Redesigning a minibinder against the Gloeobacter protein Gll0068

The surface that the binder covers on Gll0068, a protein from Gloeobacter, is formed by several helices and a short loop. Leucines, phenylalanines and small side chains make a largely nonpolar patch, bordered by acidic and other polar residues. The binder, a 63-residue minibinder, lays two helices across it. All structures and binding effects described here are computed rather than measured.

Target sequence: MHKMMSFQPQEKLTGVVELEHLQKLCEDDPAFEIELLQTFISDAEERLQQACLAVARGDCLALQQQAHQLSGASASVGAPAILFLARRLESGCCSGGFAEAPELCRRIGEHLEAVRAFAAQRRCSLQPG

Starting binder sequence: GKEEFIRELEKAGRYLAKLIEEEVEKIESEEEREKLRESMKRFAQKVLDRMIERFEEEERAKQ

In silico complex, binder last:
């Protein structure tokens, strides 16, 4: 009973976005779900880009602001890995954790690419045939 | 049509507003509540704005 049944690419993608949260928020409205995911991807890419610039400048307050905004967006769509990393980035940047910021940003980027793949697959699954 | 879009927009706004208050209720600090509310409201507004923009683009394409 401890064996995992099987791993599929979709299981990795759903692990990035909490499917139950997304479905509850969207109430089986695929158009709204797609809009929500696309808005999140665009916003998160911008927050990450600004966070990376803040790291390069050593601008702790700017980094903290971008991380906080990313956490709000992540909480909204139910992206727990990005939410966790954003909160860690936010809480650590002004308390001696600034050296960790480049790695946290890299990991956020990796998860964001997984969200992008998830969204693309959802869009394709809505096509006839 | 426009009537259906307005209902969809209002529905989306209600879900997003409810979610914001549910997440904010988990926070004990009033300062942190306000910060979370503002960050989630910013994101929610972006969602609604994109819905409006897409609807407006579709309406222009009909002309």
């Amino acid at each position: 009973m401890h064996k995992m049944m099987s791993f599929q690419p979709q299981e990795k993608l759903t692990g990035v976005v909490e499917l139950e949260h997304l479905q509850k928020l969207c109430e089986d409205d695929p158009a709204f779900e797609i809009e929500l995911l696309q808005t999140f991807i665009s916003d998160a890419e911008e927050r990450l880009q600004q966070a990376c610039l803040a790291v390069a400048r050593g601008d702790c307050l700017a980094l903290q602001q971008q991380a906080h905004q990313l956490s709000g967006a992540s909480a909204s769509v139910g992206a727990p890995a990005i939410l966790f990393l954003a909160r860690r980035l936010e809480s650590g940047c002004c308390s001696g954790g600034f050296a960790e910021a480049p790695e946290l940003c890299r990991r956020i980027g990796e998860h964001l690419e997984a969200v992008r793949a998830f969204a693309a697959q959802r869009r394709c699954s809505l096509q006839p045939g | 049509g426009k009537e259906e879009f307005i209902r969809e927009l209002e529905k989306a706004g209600r879900y997003l507003a409810k979610l914001i208050e549910e997440e904010v209720e988990k926070i004990e600090s009033e300062e942190e509540r306000e910060k979370l509310r503002e960050s989630m409201k910013r994101f929610a507004q972006k969602v609604l704005d994109r819905m409006i923009e897409r609807f407006e683009e579709e309406e222009r394409a009909k002309q």

Edits always refer to the binder. Each variant is built from and compared with the parent sequence, meaning the best design up to that point.

As far as binding the target goes, Arg50Ile with Met51Phe is predicted to be strongly detrimental. In the binder's second helix, Arg50 forms a salt bridge with target Glu35 and a hydrogen bond with Thr39, whereas isoleucine only rests against Glu35. Phe51 keeps the methionine's contact with target Phe32 but loses Glu35. Either the lost polar bonds or the stiffer side chains could be responsible.

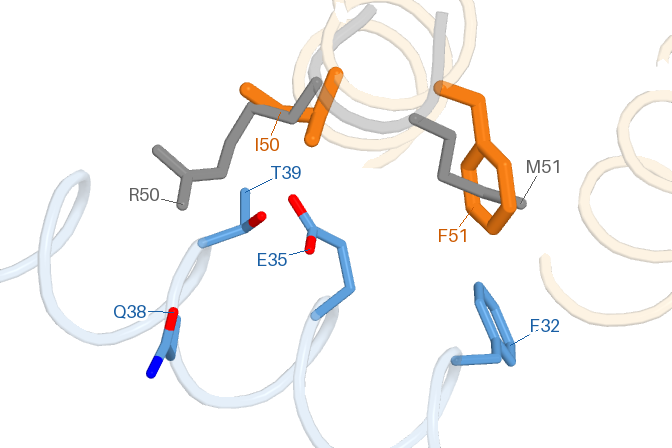
Arg50Ile and Met51Phe beside target Phe32, Glu35 and Thr39, with old side chains in gray, new ones in orange and target residues in blue. Only one of the repeated predictions is pictured each time, with dashes for its possible hydrogen bonds; only those that persist from model to model count as bonds in the text.

Binding-wise, the Phe43Trp and Lys46Asp variant is severely impaired in the prediction. The parent's Phe43 sits among target Leu36, Thr39, Phe40, Asp43, Ala73 and Ser76, and its Lys46 pairs with Asp43. The variant has no reliable modelled placement, so its contacts cannot be read. A larger ring may crowd the site, and aspartate would bring negative charge toward an acid.

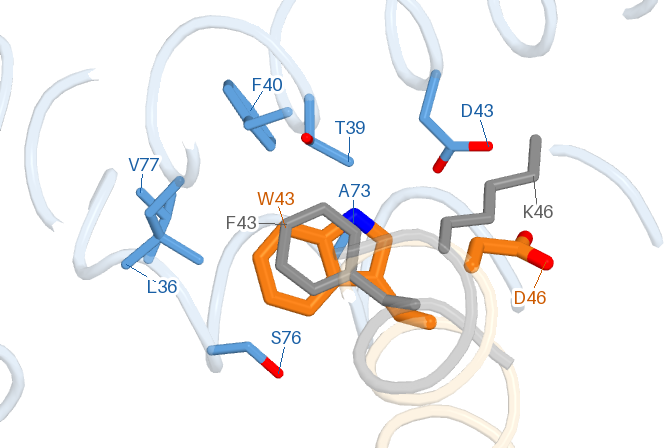
Phe43Trp and Lys46Asp with target Leu36, Phe40, Asp43 and Ser76.

Owing to Val47Ala and Arg50Pro, the modelled complex weakens greatly. Val47 lies against target Phe32 and Thr39, while alanine only grazes Glu35, Leu36 and Thr39. Pro50 touches Glu35 without the arginine's polar bonds. Proline also lacks the amide hydrogen that a helix needs, and a distorted helix might explain why binder Arg42 and Phe43 lose contacts too.

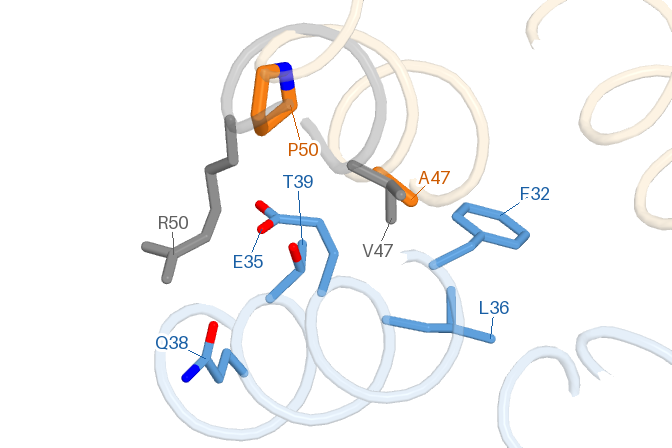
Val47Ala and Arg50Pro near target Phe32, Glu35, Leu36 and Thr39.

Here is what Leu19Gln with Phe43Gly does to this binder: it lowers predicted affinity sharply. Leu19, in the first helix, normally covers target His21, Leu25 and Ser76. The variant cannot be placed with confidence. Glycine removes the whole Phe43 side chain and favors helices poorly, making it a likely cause, though the glutamine may contribute.

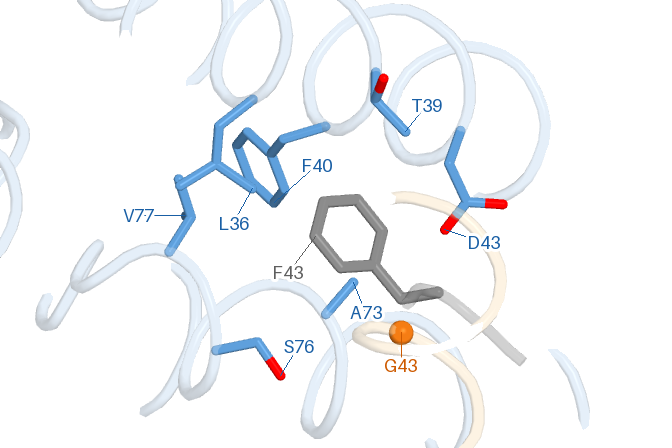
Phe43Gly amid target Leu36, Phe40, Ala73 and Ser76.

For binding the target, Glu28Gly with Arg42Asn is expected to be neutral. Binder position 28 lies in a loop and has no lasting target contact in either form. Arg42 pairs with target Asp43 and bonds to the Gln69 backbone, but also sits near the like charge of Arg47. Asparagine simply hydrogen-bonds to Gln69, so relief from repulsion may offset the lost salt bridge. The parent sequence stays.

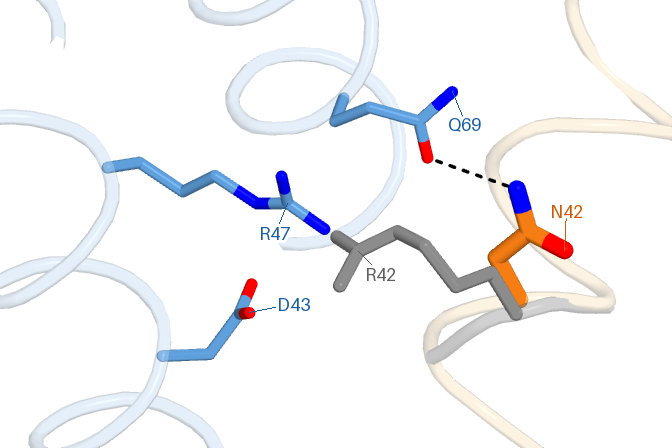
Arg42Asn with target Asp43, Arg47 and Gln69.

The Tyr15Trp and Phe43Trp variant is predicted to be heavily impaired in binding. Binder position 15 moves from target Glu27 to Cys26 and Phe32. Trp43 keeps most of the phenylalanine's neighbors, losing Thr39 and reaching Val77. These contacts do not explain so large a drop, although both variants carrying Trp43 fare badly, which suggests the ring is too bulky.

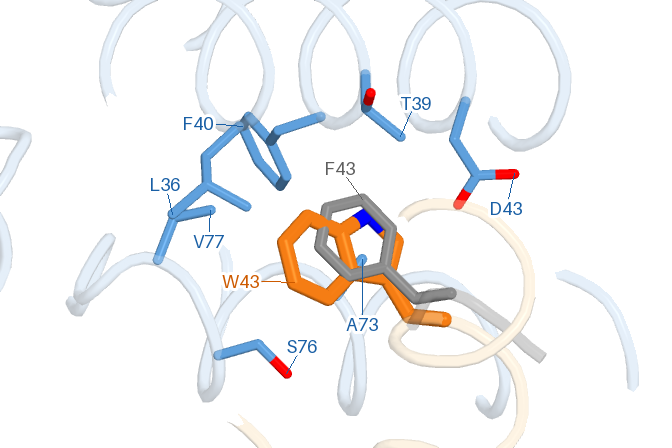
Phe43Trp among target Leu36, Thr39, Phe40 and Val77.

With Leu16Glu and Arg54Leu, the computed complex becomes far weaker. Leu16 just brushes target Phe32, and glutamate presses a charged side chain against that ring, probably at a cost in lost hydration. Leu54 still touches target Glu35 but cannot replace the arginine's salt bridge. Either edit could account for the decline.

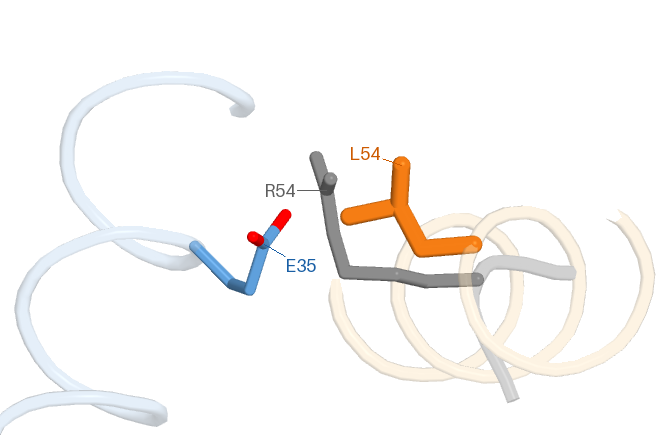
Arg54Leu beside target Glu35.

The effect of Lys35Arg with Arg50Leu is a steep fall in predicted affinity. Binder Lys35 lies against target His68 with a backbone hydrogen bond, and arginine exchanges this for a salt bridge to Glu90. Leu50 meets target Phe32 and Glu35 without the arginine's polar bonds. Binder Arg42 also loses its bond to Gln69, and Phe43 leaves Asp43, so the cost may be spread along the helix.

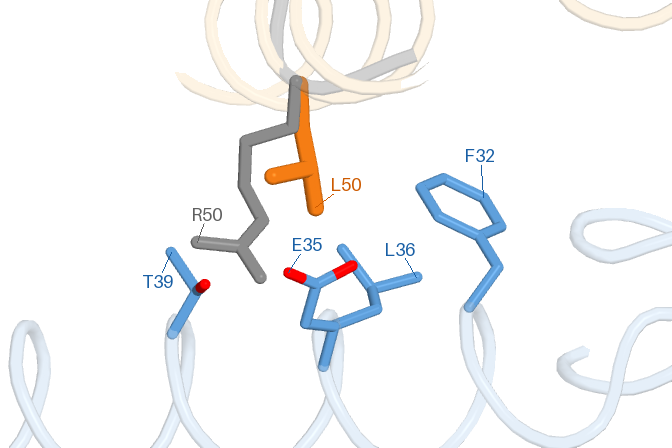
Arg50Leu near target Phe32, Glu35 and Thr39, with the old binder laid onto the new pose.

Where binding is concerned, Met40Ala with Phe43Gln is predicted to be highly detrimental. Met40 covers target Gly72 and Ser76, whose small size lets a long side chain come close to their helix. No dependable arrangement emerges for the variant. Shortening the methionine while making position 43 polar plausibly removes too much nonpolar contact.

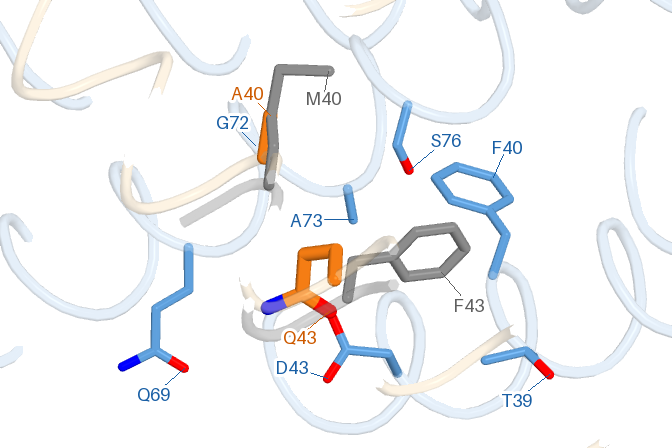
Met40Ala and Phe43Gln with target Phe40, Gly72, Ala73 and Ser76.

In binding terms, the Leu19Tyr and Arg42Lys variant is modelled as impaired. Tyr19 retains the leucine's neighbors and adds hydrogen bonds to target His21 and the Ala75 backbone. Lys42 keeps the positive charge but makes no steady contact, abandoning target Asp43 and Gln69. That loss may outweigh the new bonds, or the tyrosine may fit less well than its contacts imply.

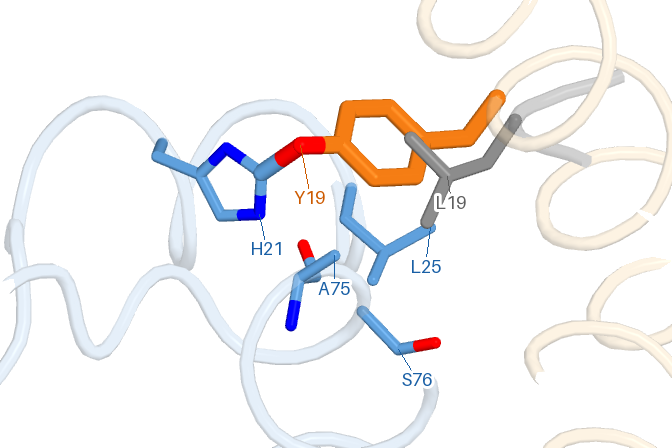
Leu19Tyr with target His21, Leu25, Ala75 and Ser76.

Given Leu19Arg and Arg50Leu, the complex is predicted to hold about as before. Arg19 touches target His21 and bonds to the Ala75 backbone, while Leu50 lies against Phe32, Glu35 and Leu36. Binder Arg54 gains a salt bridge with target Asp29, but Phe43 loses Leu36 and Thr39, suggesting a shift in which gains balance losses. Arg50 therefore appears replaceable in some settings. The parent sequence is retained.

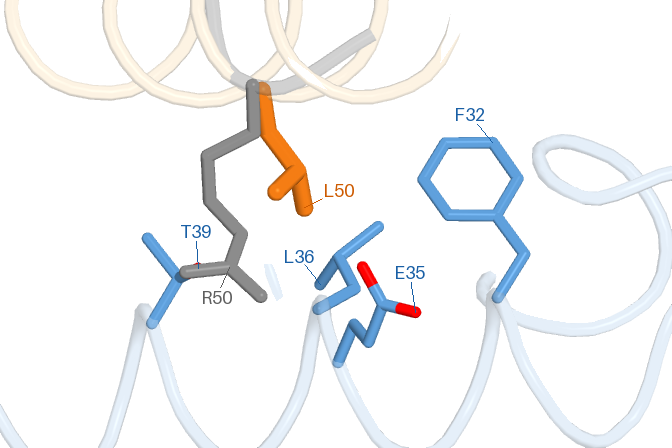
Arg50Leu by target Phe32, Glu35 and Leu36, with the old binder superposed on the new pose.

Here is what Leu19Asn with Arg42Ser does: it raises predicted affinity. Asn19 keeps the leucine's contact with target Leu25 and hydrogen-bonds to His21 and the Ser76 backbone, so a short amide seems to suit this partly polar spot. Ser42 bonds to target Gln69, giving up the Asp43 salt bridge but escaping Arg47. Elsewhere, binder Glu22 pairs with target Lys24 and binder Glu38 bonds to His68. The credit cannot be divided, and both edits enter the parent sequence.

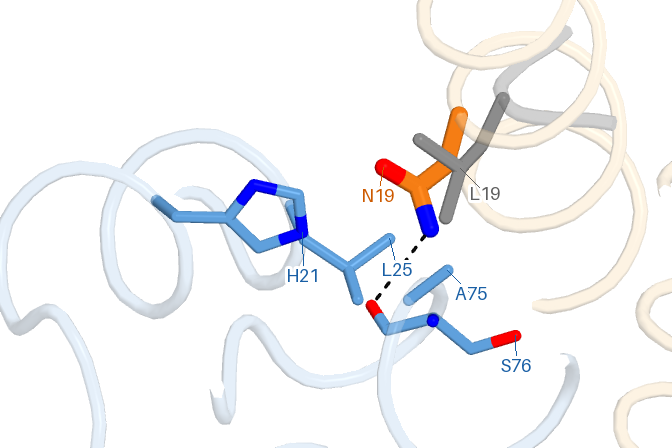
Leu19Asn with target His21, Leu25 and Ser76.

As far as binding goes, Tyr15Arg with Arg50Ala is predicted to be beneficial. Tyr15 now rests on target Glu27 and Phe32. Arginine keeps the Phe32 contact, forms salt bridges with Glu27 and Asp29, and bonds to the Cys26 backbone, a good chemical match for this acidic loop. Ala50 only skims target Glu35 and Thr39, losing the arginine's bonds to them, while binder Phe43 regains Asp43. Arg15 is the likelier source of the gain, but it is not tested alone. Both edits are carried forward.

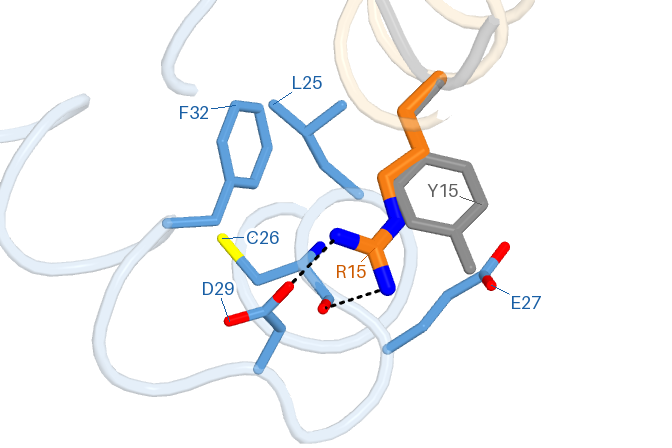
Tyr15Arg with target Cys26, Glu27, Asp29 and Phe32.

Binding-wise, the Glu25Ala and Ala50Ser variant is expected to be essentially unchanged. Binder position 25 makes no steady target contact before or after. Ser50 adds a hydrogen bond to target Glu35, and binder Arg54 gains one to Gln38. Such bonds may do little more than replace bonds to water. Neither edit is kept.

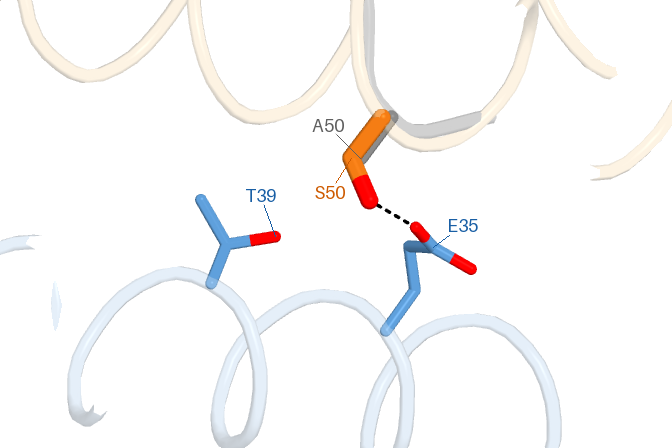
Ala50Ser beside target Glu35 and Thr39.

After Ile27Val and Ser39Ala, the modelled complex stays about as strong. Ile27, in the binder's loop, loses a faint contact with target Arg87 on becoming valine. Ala39 rests against target His68 just as the serine does, suggesting that the hydroxyl adds little. The parent sequence remains in place.

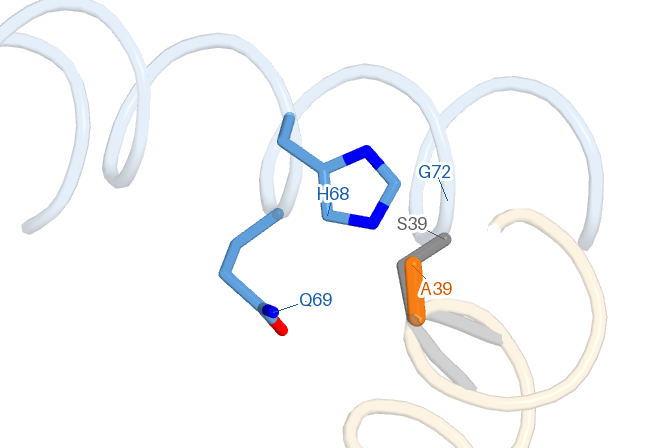
Ser39Ala near target His68, Gln69 and Gly72.

What Glu22Asp with Phe43Leu does to this binder is leave predicted affinity roughly level. Asp22 preserves the salt bridge with target Lys24. Leu43 keeps target Thr39, Phe40, Asp43 and Ala73 but no longer reaches Leu36, Ser76 or Val77, while binder Val47 picks up Leu36. Position 43 thus seems to need a nonpolar side chain of suitable size more than an aromatic ring. The edits are not adopted.

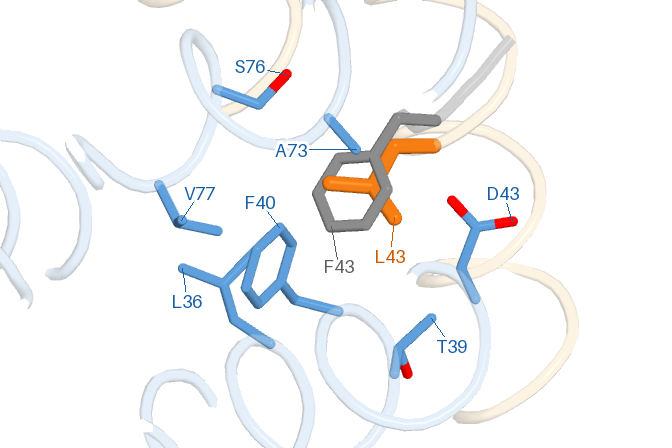
Phe43Leu among target Leu36, Thr39, Phe40 and Ala73.

For target binding, Leu16His with Met51Val is computed to be strongly detrimental. Both original side chains lie against target Phe32. His16 contacts Leu25 instead, and the shorter Val51 reaches only Glu35. Uncovering Phe32 is a plausible cause, though binder Lys35 also loses its close fit against His68. Earlier variants at these positions fare badly even while touching Phe32, so shape and polarity probably matter too.

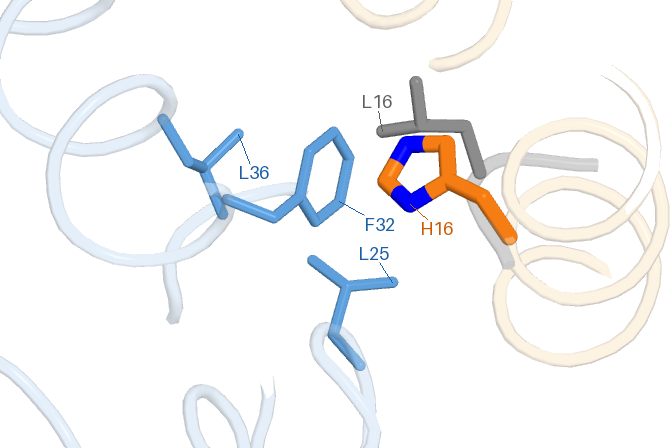
Leu16His with target Leu25, Phe32 and Leu36.

The Lys35Leu and Ser39His variant is predicted to bind about as well as the parent sequence. Leu35 stays against target His68 but loses the backbone hydrogen bond and the salt bridge that Lys35 makes with Glu90 in this parent. His39 extends the serine's His68 contact to Gln69, while binder Glu38 and Ser42 lose their hydrogen bonds. Added surface contact may compensate for the lost polar bonds, and the parent sequence stands.

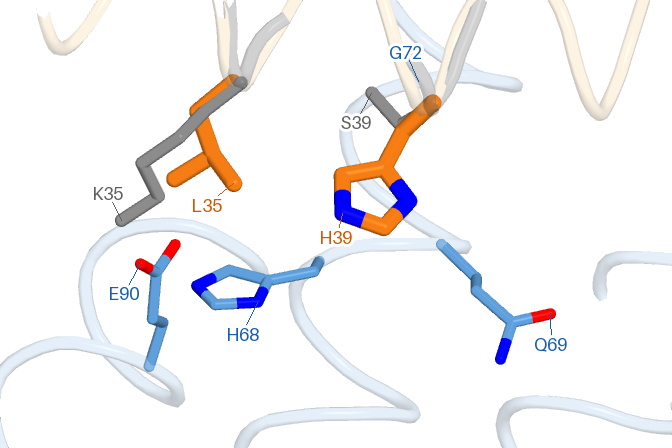
Lys35Leu and Ser39His with target His68, Gln69 and Glu90.

The best design overall carries Tyr15Arg, Leu19Asn, Arg42Ser and Arg50Ala. It is predicted to bind better than the starting design, with a confidently modelled interface.

Final binder sequence: GKEEFIRELEKAGRRLAKNIEEEVEKIESEEEREKLRESMKSFAQKVLDAMIERFEEEERAKQ

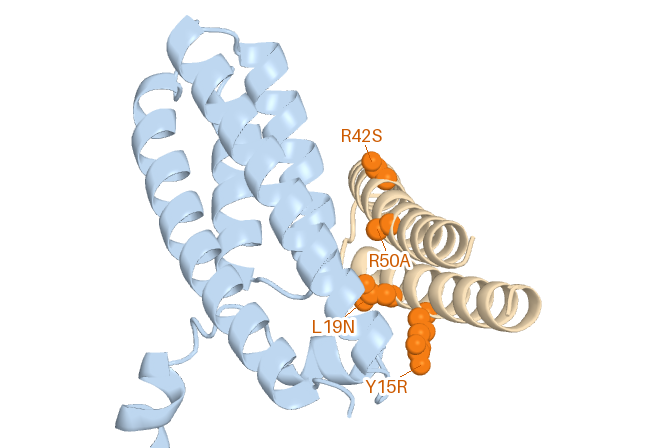
The whole final complex, with the target in pale blue, the binder in pale orange and side chains that differ from the start as orange spheres.

The predictions favor a nonpolar center. Binder position 43 takes phenylalanine or leucine against target Phe40 and Ala73, with Met40 over Gly72 and Ser76, Val47 by Thr39, and Leu16 and Met51 on Phe32. Around that center, they favor arginine at binder position 15 for the acidic Glu27 and Asp29 loop, asparagine at 19 for His21 and the Ser76 backbone, and a small polar residue at 42 for Gln69. Lys46 and Arg54 are best left paired with target Asp43 and Glu35. Alanine or serine suffices at binder position 50, and position 39 tolerates some variety.

The predictions disfavor tryptophan, glycine or glutamine at binder position 43, charged or polar replacements for Leu16, phenylalanine or valine in place of Met51, and proline within the second helix. Because every variant combines two edits, these preferences remain inferences, best supported where different pairings point the same way.